# Mutational analysis of a minibinder against human C11orf68

The binder covered a largely helical surface of human UPF0696 protein C11orf68. This surface combined the alanines and methionines of an N-terminal helix, a second helix bearing glutamines and a tryptophan, and a helix and loop from later in the chain. Nothing was measured: all structures and effects on binding were computed by a model that predicts structure.

Target sequence: EDGFTAEHLAAEAMAADMDPWLVFDARTTPATELDAWLAKYPPSQVTRYGDPGSPNSEPVGWIAVYGQGYSPNSGDVQGLQAAWEALQTSGRPITPGTLRQLAITHHVLSGKWLMHLAPGFKLDHAWAGIARAVVEGQLQVAKVSPRAKEGGRQVICVYTDDFTDRLGVLEADSAIRAAGIKCLLTYKPDVYTYLGIYRANRWHLCPTLYESRFQLGGSARGSRVLDRANNVELT

Starting binder sequence: SKELIEKIRELLWKAYRLLWKAFELGDPEAFREVLELIREAFELLREAEEKGDEELIKEAEELLKEAEKLLEEIEKKLKE

Here is the predicted structure of the unmutated complex.
Amino acid sequence: EDGFTAEHLAAEAMAADMDPWLVFDARTTPATELDAWLAKYPPSQVTRYGDPGSPNSEPVGWIAVYGQGYSPNSGDVQGLQAAWEALQTSGRPITPGTLRQLAITHHVLSGKWLMHLAPGFKLDHAWAGIARAVVEGQLQVAKVSPRAKEGGRQVICVYTDDFTDRLGVLEADSAIRAAGIKCLLTYKPDVYTYLGIYRANRWHLCPTLYESRFQLGGSARGSRVLDRANNVELT
Amino acid sequence: SKELIEKIRELLWKAYRLLWKAFELGDPEAFREVLELIREAFELLREAEEKGDEELIKEAEELLKEAEKLLEEIEKKLKE
Repeated sequence: EDGFTAEHLAAEAMAADMDPWLVFDARTTPATELDAWLAKYPPSQVTRYGDPGSPNSEPVGWIAVYGQGYSPNSGDVQGLQAAWEALQTSGRPITPGTLRQLAITHHVLSGKWLMHLAPGFKLDHAWAGIARAVVEGQLQVAKVSPRAKEGGRQVICVYTDDFTDRLGVLEADSAIRAAGIKCLLTYKPDVYTYLGIYRANRWHLCPTLYESRFQLGGSARGSRVLDRANNVELT
Repeated sequence: SKELIEKIRELLWKAYRLLWKAFELGDPEAFREVLELIREAFELLREAEEKGDEELIKEAEELLKEAEKLLEEIEKKLKE
């Protein structure tokens, strides 16, 4: 990912968001159909642009599962973007605290745990575990990227309602670990996404708020979580 | 220079806002048309920053004007 600007990354993410999604929606689909759907659309085989031999013939931006209680609420995104524009021209410093305050003021509070896995059994197994956790009510909504190119990592995103609700974020981490996920997890508030702020951004902001590392044999939750902003272990 | 960097930041945000407006229309083909112009503008602005080249900034600005016109045409058509 070296050499790409944050703006370029934001544009590619929006392109994926705009293409069709493959969705299992527990609000309208019986849970008994989940296993068949997972078998039909393993993320390691669903291709971004509908390659021959894949289960999809059309472009797919994301594969997603919506839980029974999923209720989308993006907050005041337009007001957030307007305030961000005004802040950029004000001459005041832009810091992680600035982003947090904008998110709170405009009620753009959702965020997501991210995990990156290579295509194959580990990815498909991890996704199946996450999808089941969503349908069973331990998680609210998740998505996974399709296979974009050979050998590249794919991303699973597990959403939470409020990045300022530390307990809720940690509960989602625990539910992910209970699904057997052992890889590194990073947490990114959606405010960064709506403002086009990615890793290589011009303000040198770090969009990662928390890191979660799997930990054998110590904690009931099974992980060690670090608050990146304060360099403080939460568990 | 400070003036060049400030202009680049202004145009980068304008480009992002145009792309976001296209996204909110909910028409994937229209979004892709705007996206192609915006991608090119992003690359020109990156190169302008690296080289300090004001002509590349002007080229990017022209692309954003084209993207704006295209977005207006799309909005009219969707309203009909």

The 80-residue binder met the target with helices 1 and 2. Each mutant was built on and compared with the baseline, the best design up to that point. All mutations were in the binder.

## 1. P28F, F31V and R32Y

In helix 2, P28 had touched target M18, F31 had rested against target M14, A15 and M18, and R32 had formed a salt bridge with target D19. The mutant was predicted to bind far more weakly and was discarded. It had no reliable placement on the target. Lost aromatic bulk, lost charge pairing or removal of the proline could each have contributed.

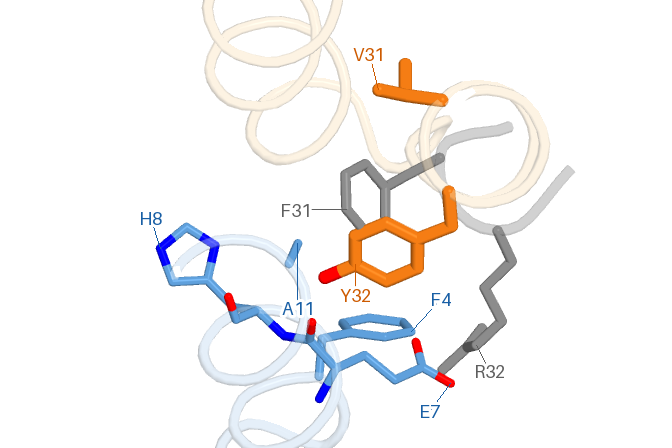
R32Y and F31V near target F4, E7, H8 and A11, with the old binder overlaid on the new pose (old side chains gray, new orange, target residues blue). Dashes in these pictures mark polar contacts in a single prediction; the text counts only contacts that most of the models share.

## 2. R9E and F42W

R9 in helix 1 had grazed target R202, while F42 in helix 2 had lain against target E7. The result was a predicted loss, and the starting design remained the baseline. The modelled pose was too uncertain for its contacts to supply a reason.

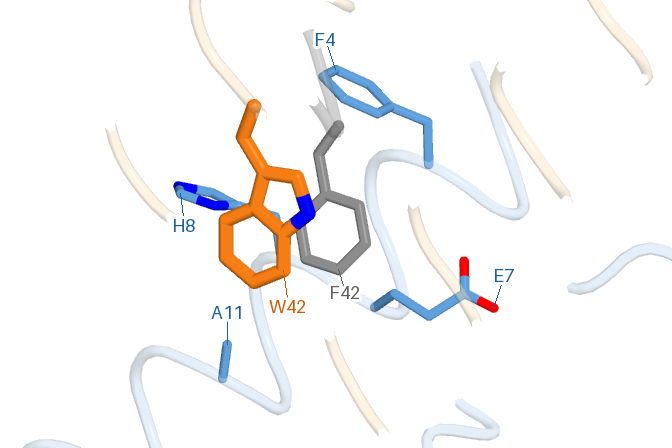
F42W with target F4, E7, H8 and A11.

## 3. R9E and F23W

R9E, near target R202, was paired here with a mutation of F23, which had contacted target M14, D17 and M18 from helix 1. Predicted binding was essentially unchanged, and neither mutation was kept. E9 formed a salt bridge with target R202, and W23 retained the partners of the phenylalanine, suggesting that either ring could fit there.

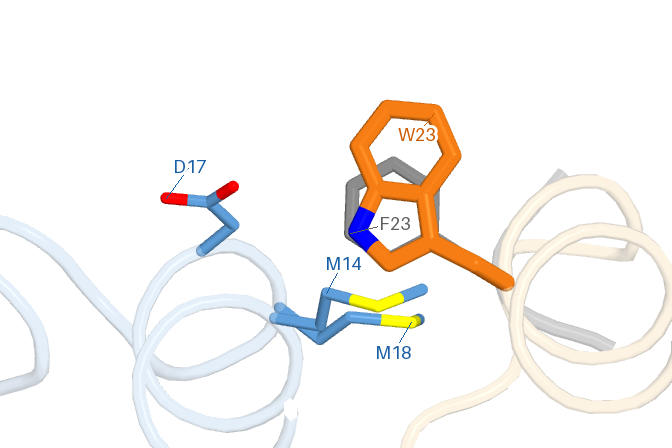
F23W beside target M14, D17 and M18.

## 4. R9E, K21E and F42W

The mutations at R9, near target R202, and F42, against target E7, were joined by one at K21, a helix 1 residue without a steady target partner. This mutant was predicted to bind more tightly and became the baseline.

E9 made a salt bridge with target R202 and a hydrogen bond to its backbone. W42 spread across target E7, H8 and A11, and binder L35 reached target A11, although binder E43 lost its hydrogen bond to target H8. Complementary charge and a broader ring may have helped. However, only K21E separated this design from mutant 2, and the contacts did not explain their opposite outcomes.

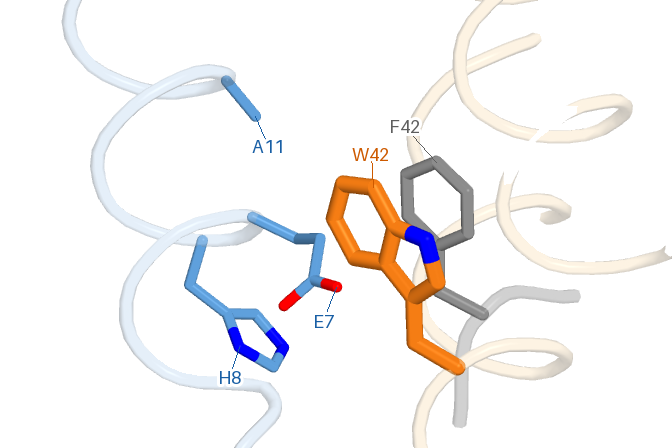
F42W with target E7, H8 and A11.

## 5. K2E, E24Y and K69E

E24 in helix 1 had only brushed target Q78, and neither K2 in helix 1 nor K69 in helix 3 had a stable contact. Together the mutations were predicted to stabilize the complex, and all were carried forward. Y24 packed against target Q78, while the new glutamates stayed outside the interface. An aromatic face lying on glutamine was a plausible cause, but could not be separated from the change in charge.

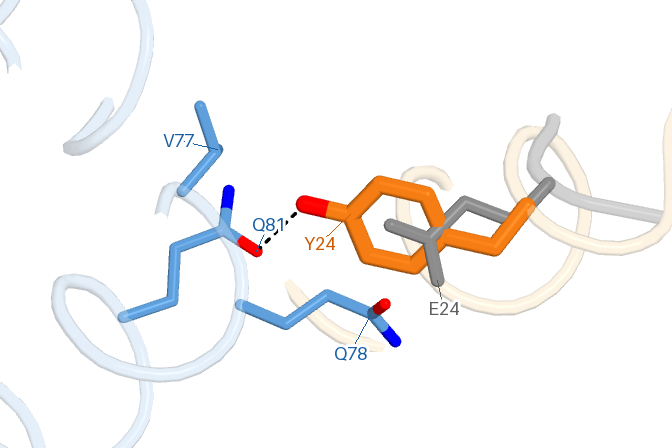
E24Y near target V77, Q78 and Q81.

## 6. F31M, W42K and R46I

Along helix 2, F31 had covered target M14, A15 and M18, W42 had covered target E7, H8 and A11, and R46 had leaned on target F4. A large predicted loss followed, leaving the baseline in place. No dependable binding pose emerged. Removing two interface rings at once probably cost considerable packing, though no single mutation could be blamed.

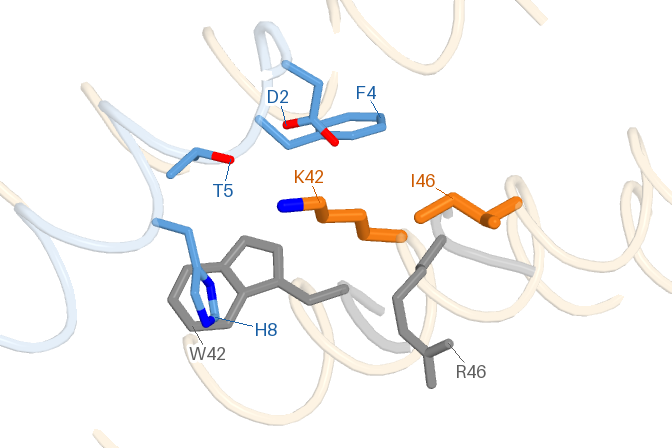
W42K and R46I near target D2, F4, T5 and H8, with the old binder overlaid on the new pose.

## 7. E10M, E21K, K58E and K79E

E10 and E21 in helix 1 and K58 and K79 in helix 3 had all lacked persistent target contacts. The mutant showed a slight predicted gain and was adopted. None of the new residues engaged the target steadily either, so the contacts offered no explanation. The return to K21 suggested that glutamate was not required there in this background.

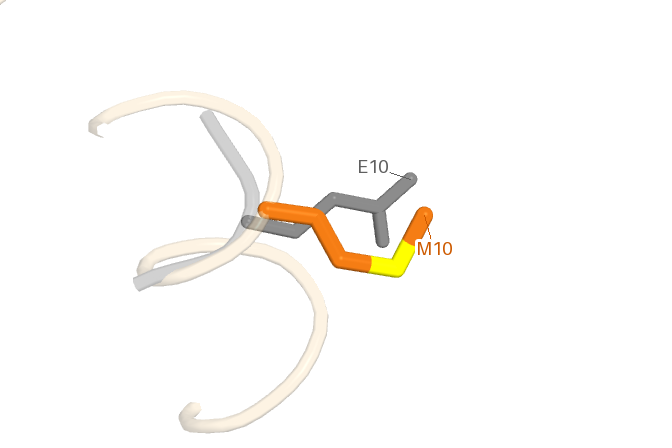
E10M, with no target residue close enough to draw.

## 8. K14M and E43M

Neither K14 in helix 1 nor E43 in helix 2 had a steady target partner in the baseline. Their replacement was predicted to be about neutral and was not retained. Both methionines remained unengaged. Elsewhere, binder R39 and R46 gained polar contacts with target H8 and E7, respectively, perhaps offset by packing lost along helix 1.

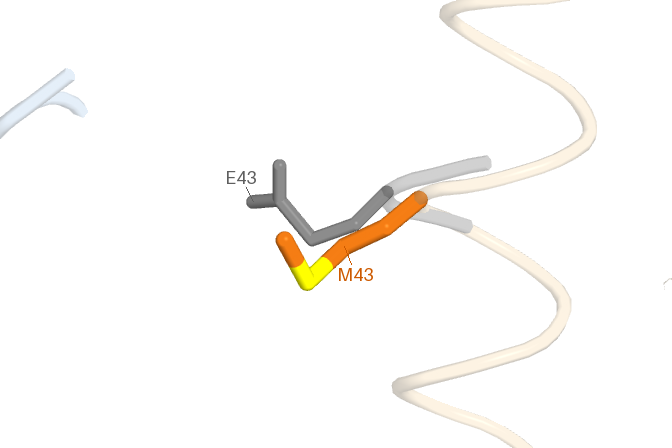
E43M, with no target residue within drawing range.

## 9. R46M

R46 in helix 2 had packed against target F4. Methionine was predicted to destabilize the complex, so arginine stayed. M46 still touched target F4, but nearby contacts shifted: binder W42 and E43 gained that ring, while W42 lost target H8 and binder L35 lost target A11. Arginine's charge may have suited the acidic N-terminal region of the target in a way that a nonpolar chain could not.

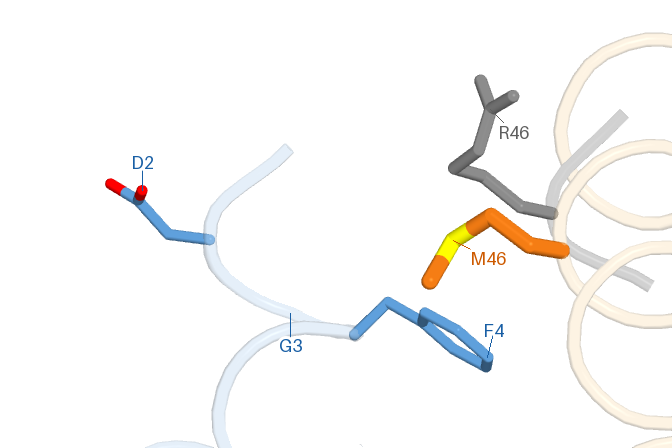
R46M near target D2, G3 and F4.

## 10. L45F

L45, also in helix 2, had likewise rested on target F4. Predicted binding hardly moved with phenylalanine, and the baseline stood. F45 kept the same partner and found no other, so the added ring apparently offered little over leucine.

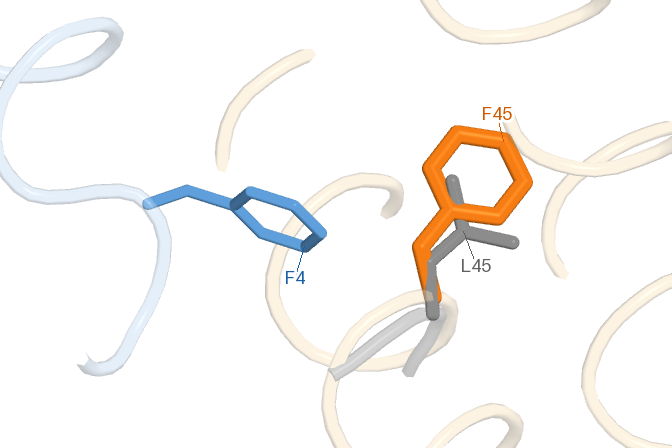
L45F beside target F4.

## 11. R39N

From helix 2, R39 had lain against target H8 and formed a salt bridge with target E12. The mutant was predicted to bind more weakly and was set aside. N39 scarcely reached target H8, and the salt bridge disappeared. A short, neutral side chain probably could replace neither the reach nor the charge of arginine.

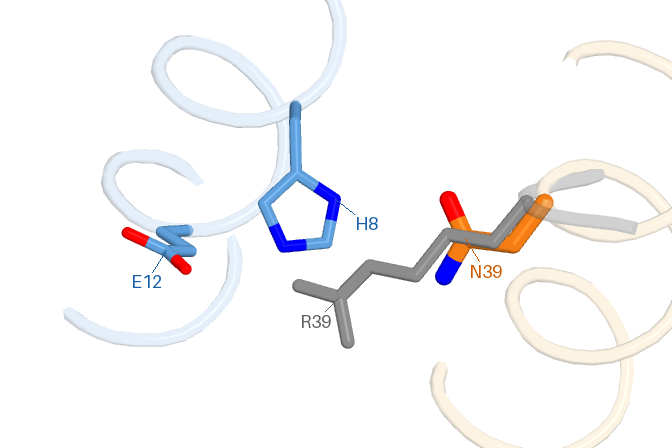
R39N with target H8 and E12.

## 12. L35A

L35 in helix 2 had contacted target A11. Shortening it made no appreciable difference to predicted binding, and leucine was retained. A35 had no steady contact, while binder R46 gained a salt bridge to target E7 and a hydrogen bond to the backbone of target G3. The leucine contact was presumably either minor or compensated.

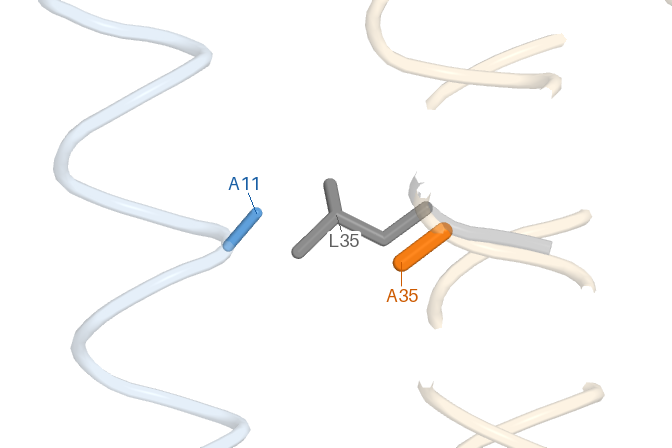
L35A near target A11.

## 13. F31W

F31 in helix 2 had sat on the nonpolar patch formed by target M14, A15 and M18. Tryptophan produced a predicted gain and entered the baseline. W31 touched the same residues, and its larger ring probably covered the flexible methionines more fully.

Contacts also changed farther away. Binder M10 met target Q88, binder W13 hydrogen-bonded to target E85, and binder Y16 reached target A10. The salt bridge from binder R39 to target E12 was lost, as was some packing on target F4.

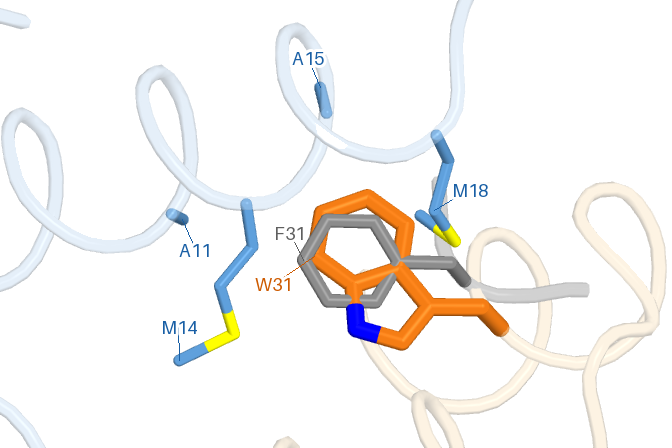
F31W with target A11, M14, A15 and M18.

## 14. Y16L

Y16 in helix 1 had nestled against target A10, L195 and G196 and hydrogen-bonded to the backbone of target T193. Leucine was predicted to destabilize the complex and was rejected. L16 made only glancing contact with target A10, M14, G196 and Y198. Hydrophobicity alone seemed insufficient at a site where tyrosine had supplied length, a flat ring and a hydroxyl group.

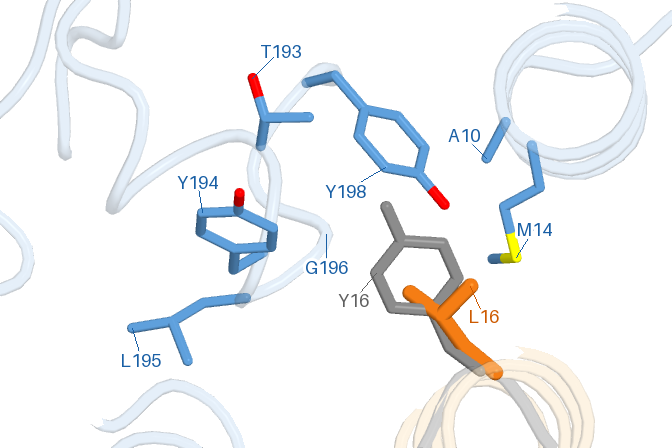
Y16L among target A10, M14, T193, L195, G196 and Y198.

## 15. W31Y

W31 had covered target M14, A15 and M18. With tyrosine in its place, the design was predicted to bind slightly more weakly, and tryptophan remained. Y31 held the same patch and added a hydrogen bond to the backbone of target A11, but the helix 1 contacts gained in mutant 13 vanished. The new bond apparently did not quite make up for the smaller ring.

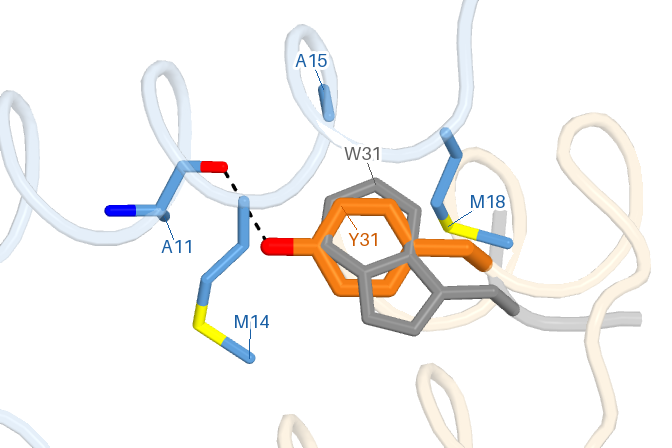
W31Y with target A11, M14, A15 and M18.

## 16. L19M and W31F

L19 in helix 1 had touched target M14, part of the patch beneath binder W31. The pair gave a predicted loss and was not carried forward. M19 reached target A11 as well as M14, and F31 stayed on the patch, but binder M10 and W13 lost contacts with target Q81, E85 and Q88. Undoing F31W was a likely cause, which left the effect of L19M unresolved.

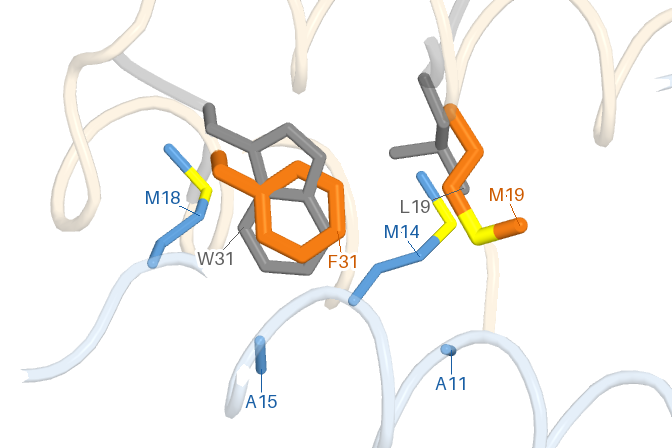
W31F and L19M near target A11, M14, A15 and M18.

## 17. K7R, K21R and W31F

In helix 1, K7 had lacked a steady partner and K21 had skimmed target Q78; W31 had occupied the target's methionine patch. This mutant was predicted to bind more weakly, and the baseline held. Neither arginine made a lasting contact. F31 kept the patch, but binder M10 and W13 lost contacts as in mutant 16, again pointing to the smaller ring as the probable cause.

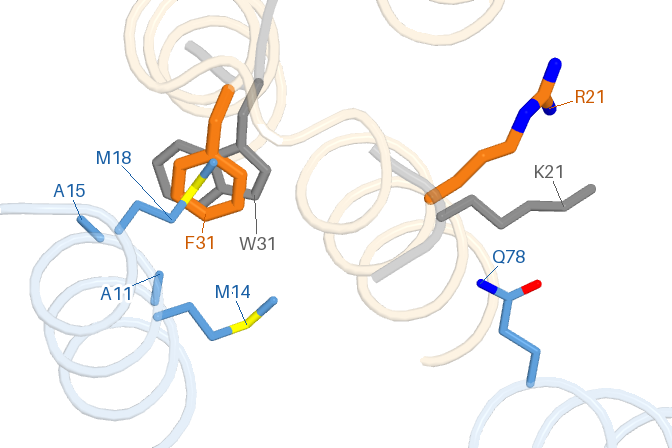
W31F and K21R with target A11, M14, A15, M18 and Q78.

## Final design and target preferences

The best design was mutant 13, which was predicted to bind far more tightly than the starting binder, with a confidently modelled interface. It carried K2E, R9E, E10M, E24Y, F31W, F42W, K58E, K69E and K79E.

Final binder sequence: SEELIEKIEMLLWKAYRLLWKAFYLGDPEAWREVLELIREAWELLREAEEKGDEELIEEAEELLKEAEELLEEIEKKLEE

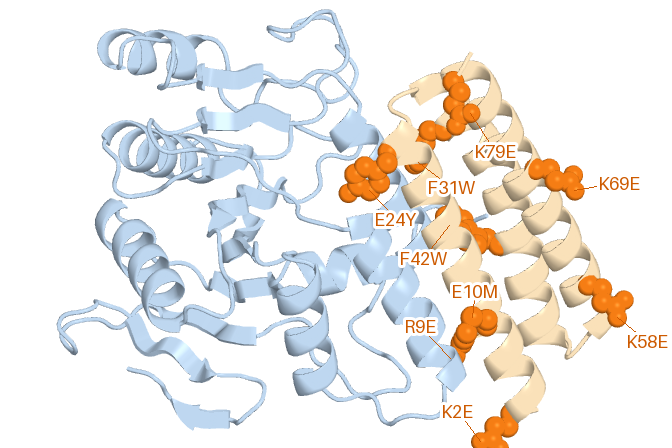
The final complex, with the target in pale blue, the binder in pale orange and side chains that differ from the start as orange spheres.

The predictions favored an aromatic face across binder helices 1 and 2. Single mutations supported tryptophan at position 31, over target M14, A15 and M18, and tyrosine at position 16, where it could both pack and bond to the backbone of target T193. They also favored arginine at binder positions 39 and 46, near the target's acidic N-terminal region, although neither was among the final design's steady contacts.

Binder W42 on target E7 and A11, and binder Y24 on target V77 and Q78, fitted the aromatic pattern but arrived with other mutations. Binder W13, L19, W20 and F23 supplied further packing, and binder R17 and R32 paired with target E85 and D19, respectively; none was tested alone. Binder positions 35 and 45 tolerated a smaller and a larger side chain, respectively.

The predictions disfavored smaller side chains at binder positions 16 and 31, the neutral replacements tried at 39 and 46, and removing several aromatic or charged interface residues from helix 2 together. An added hydrogen bond or salt bridge did not by itself ensure a predicted gain.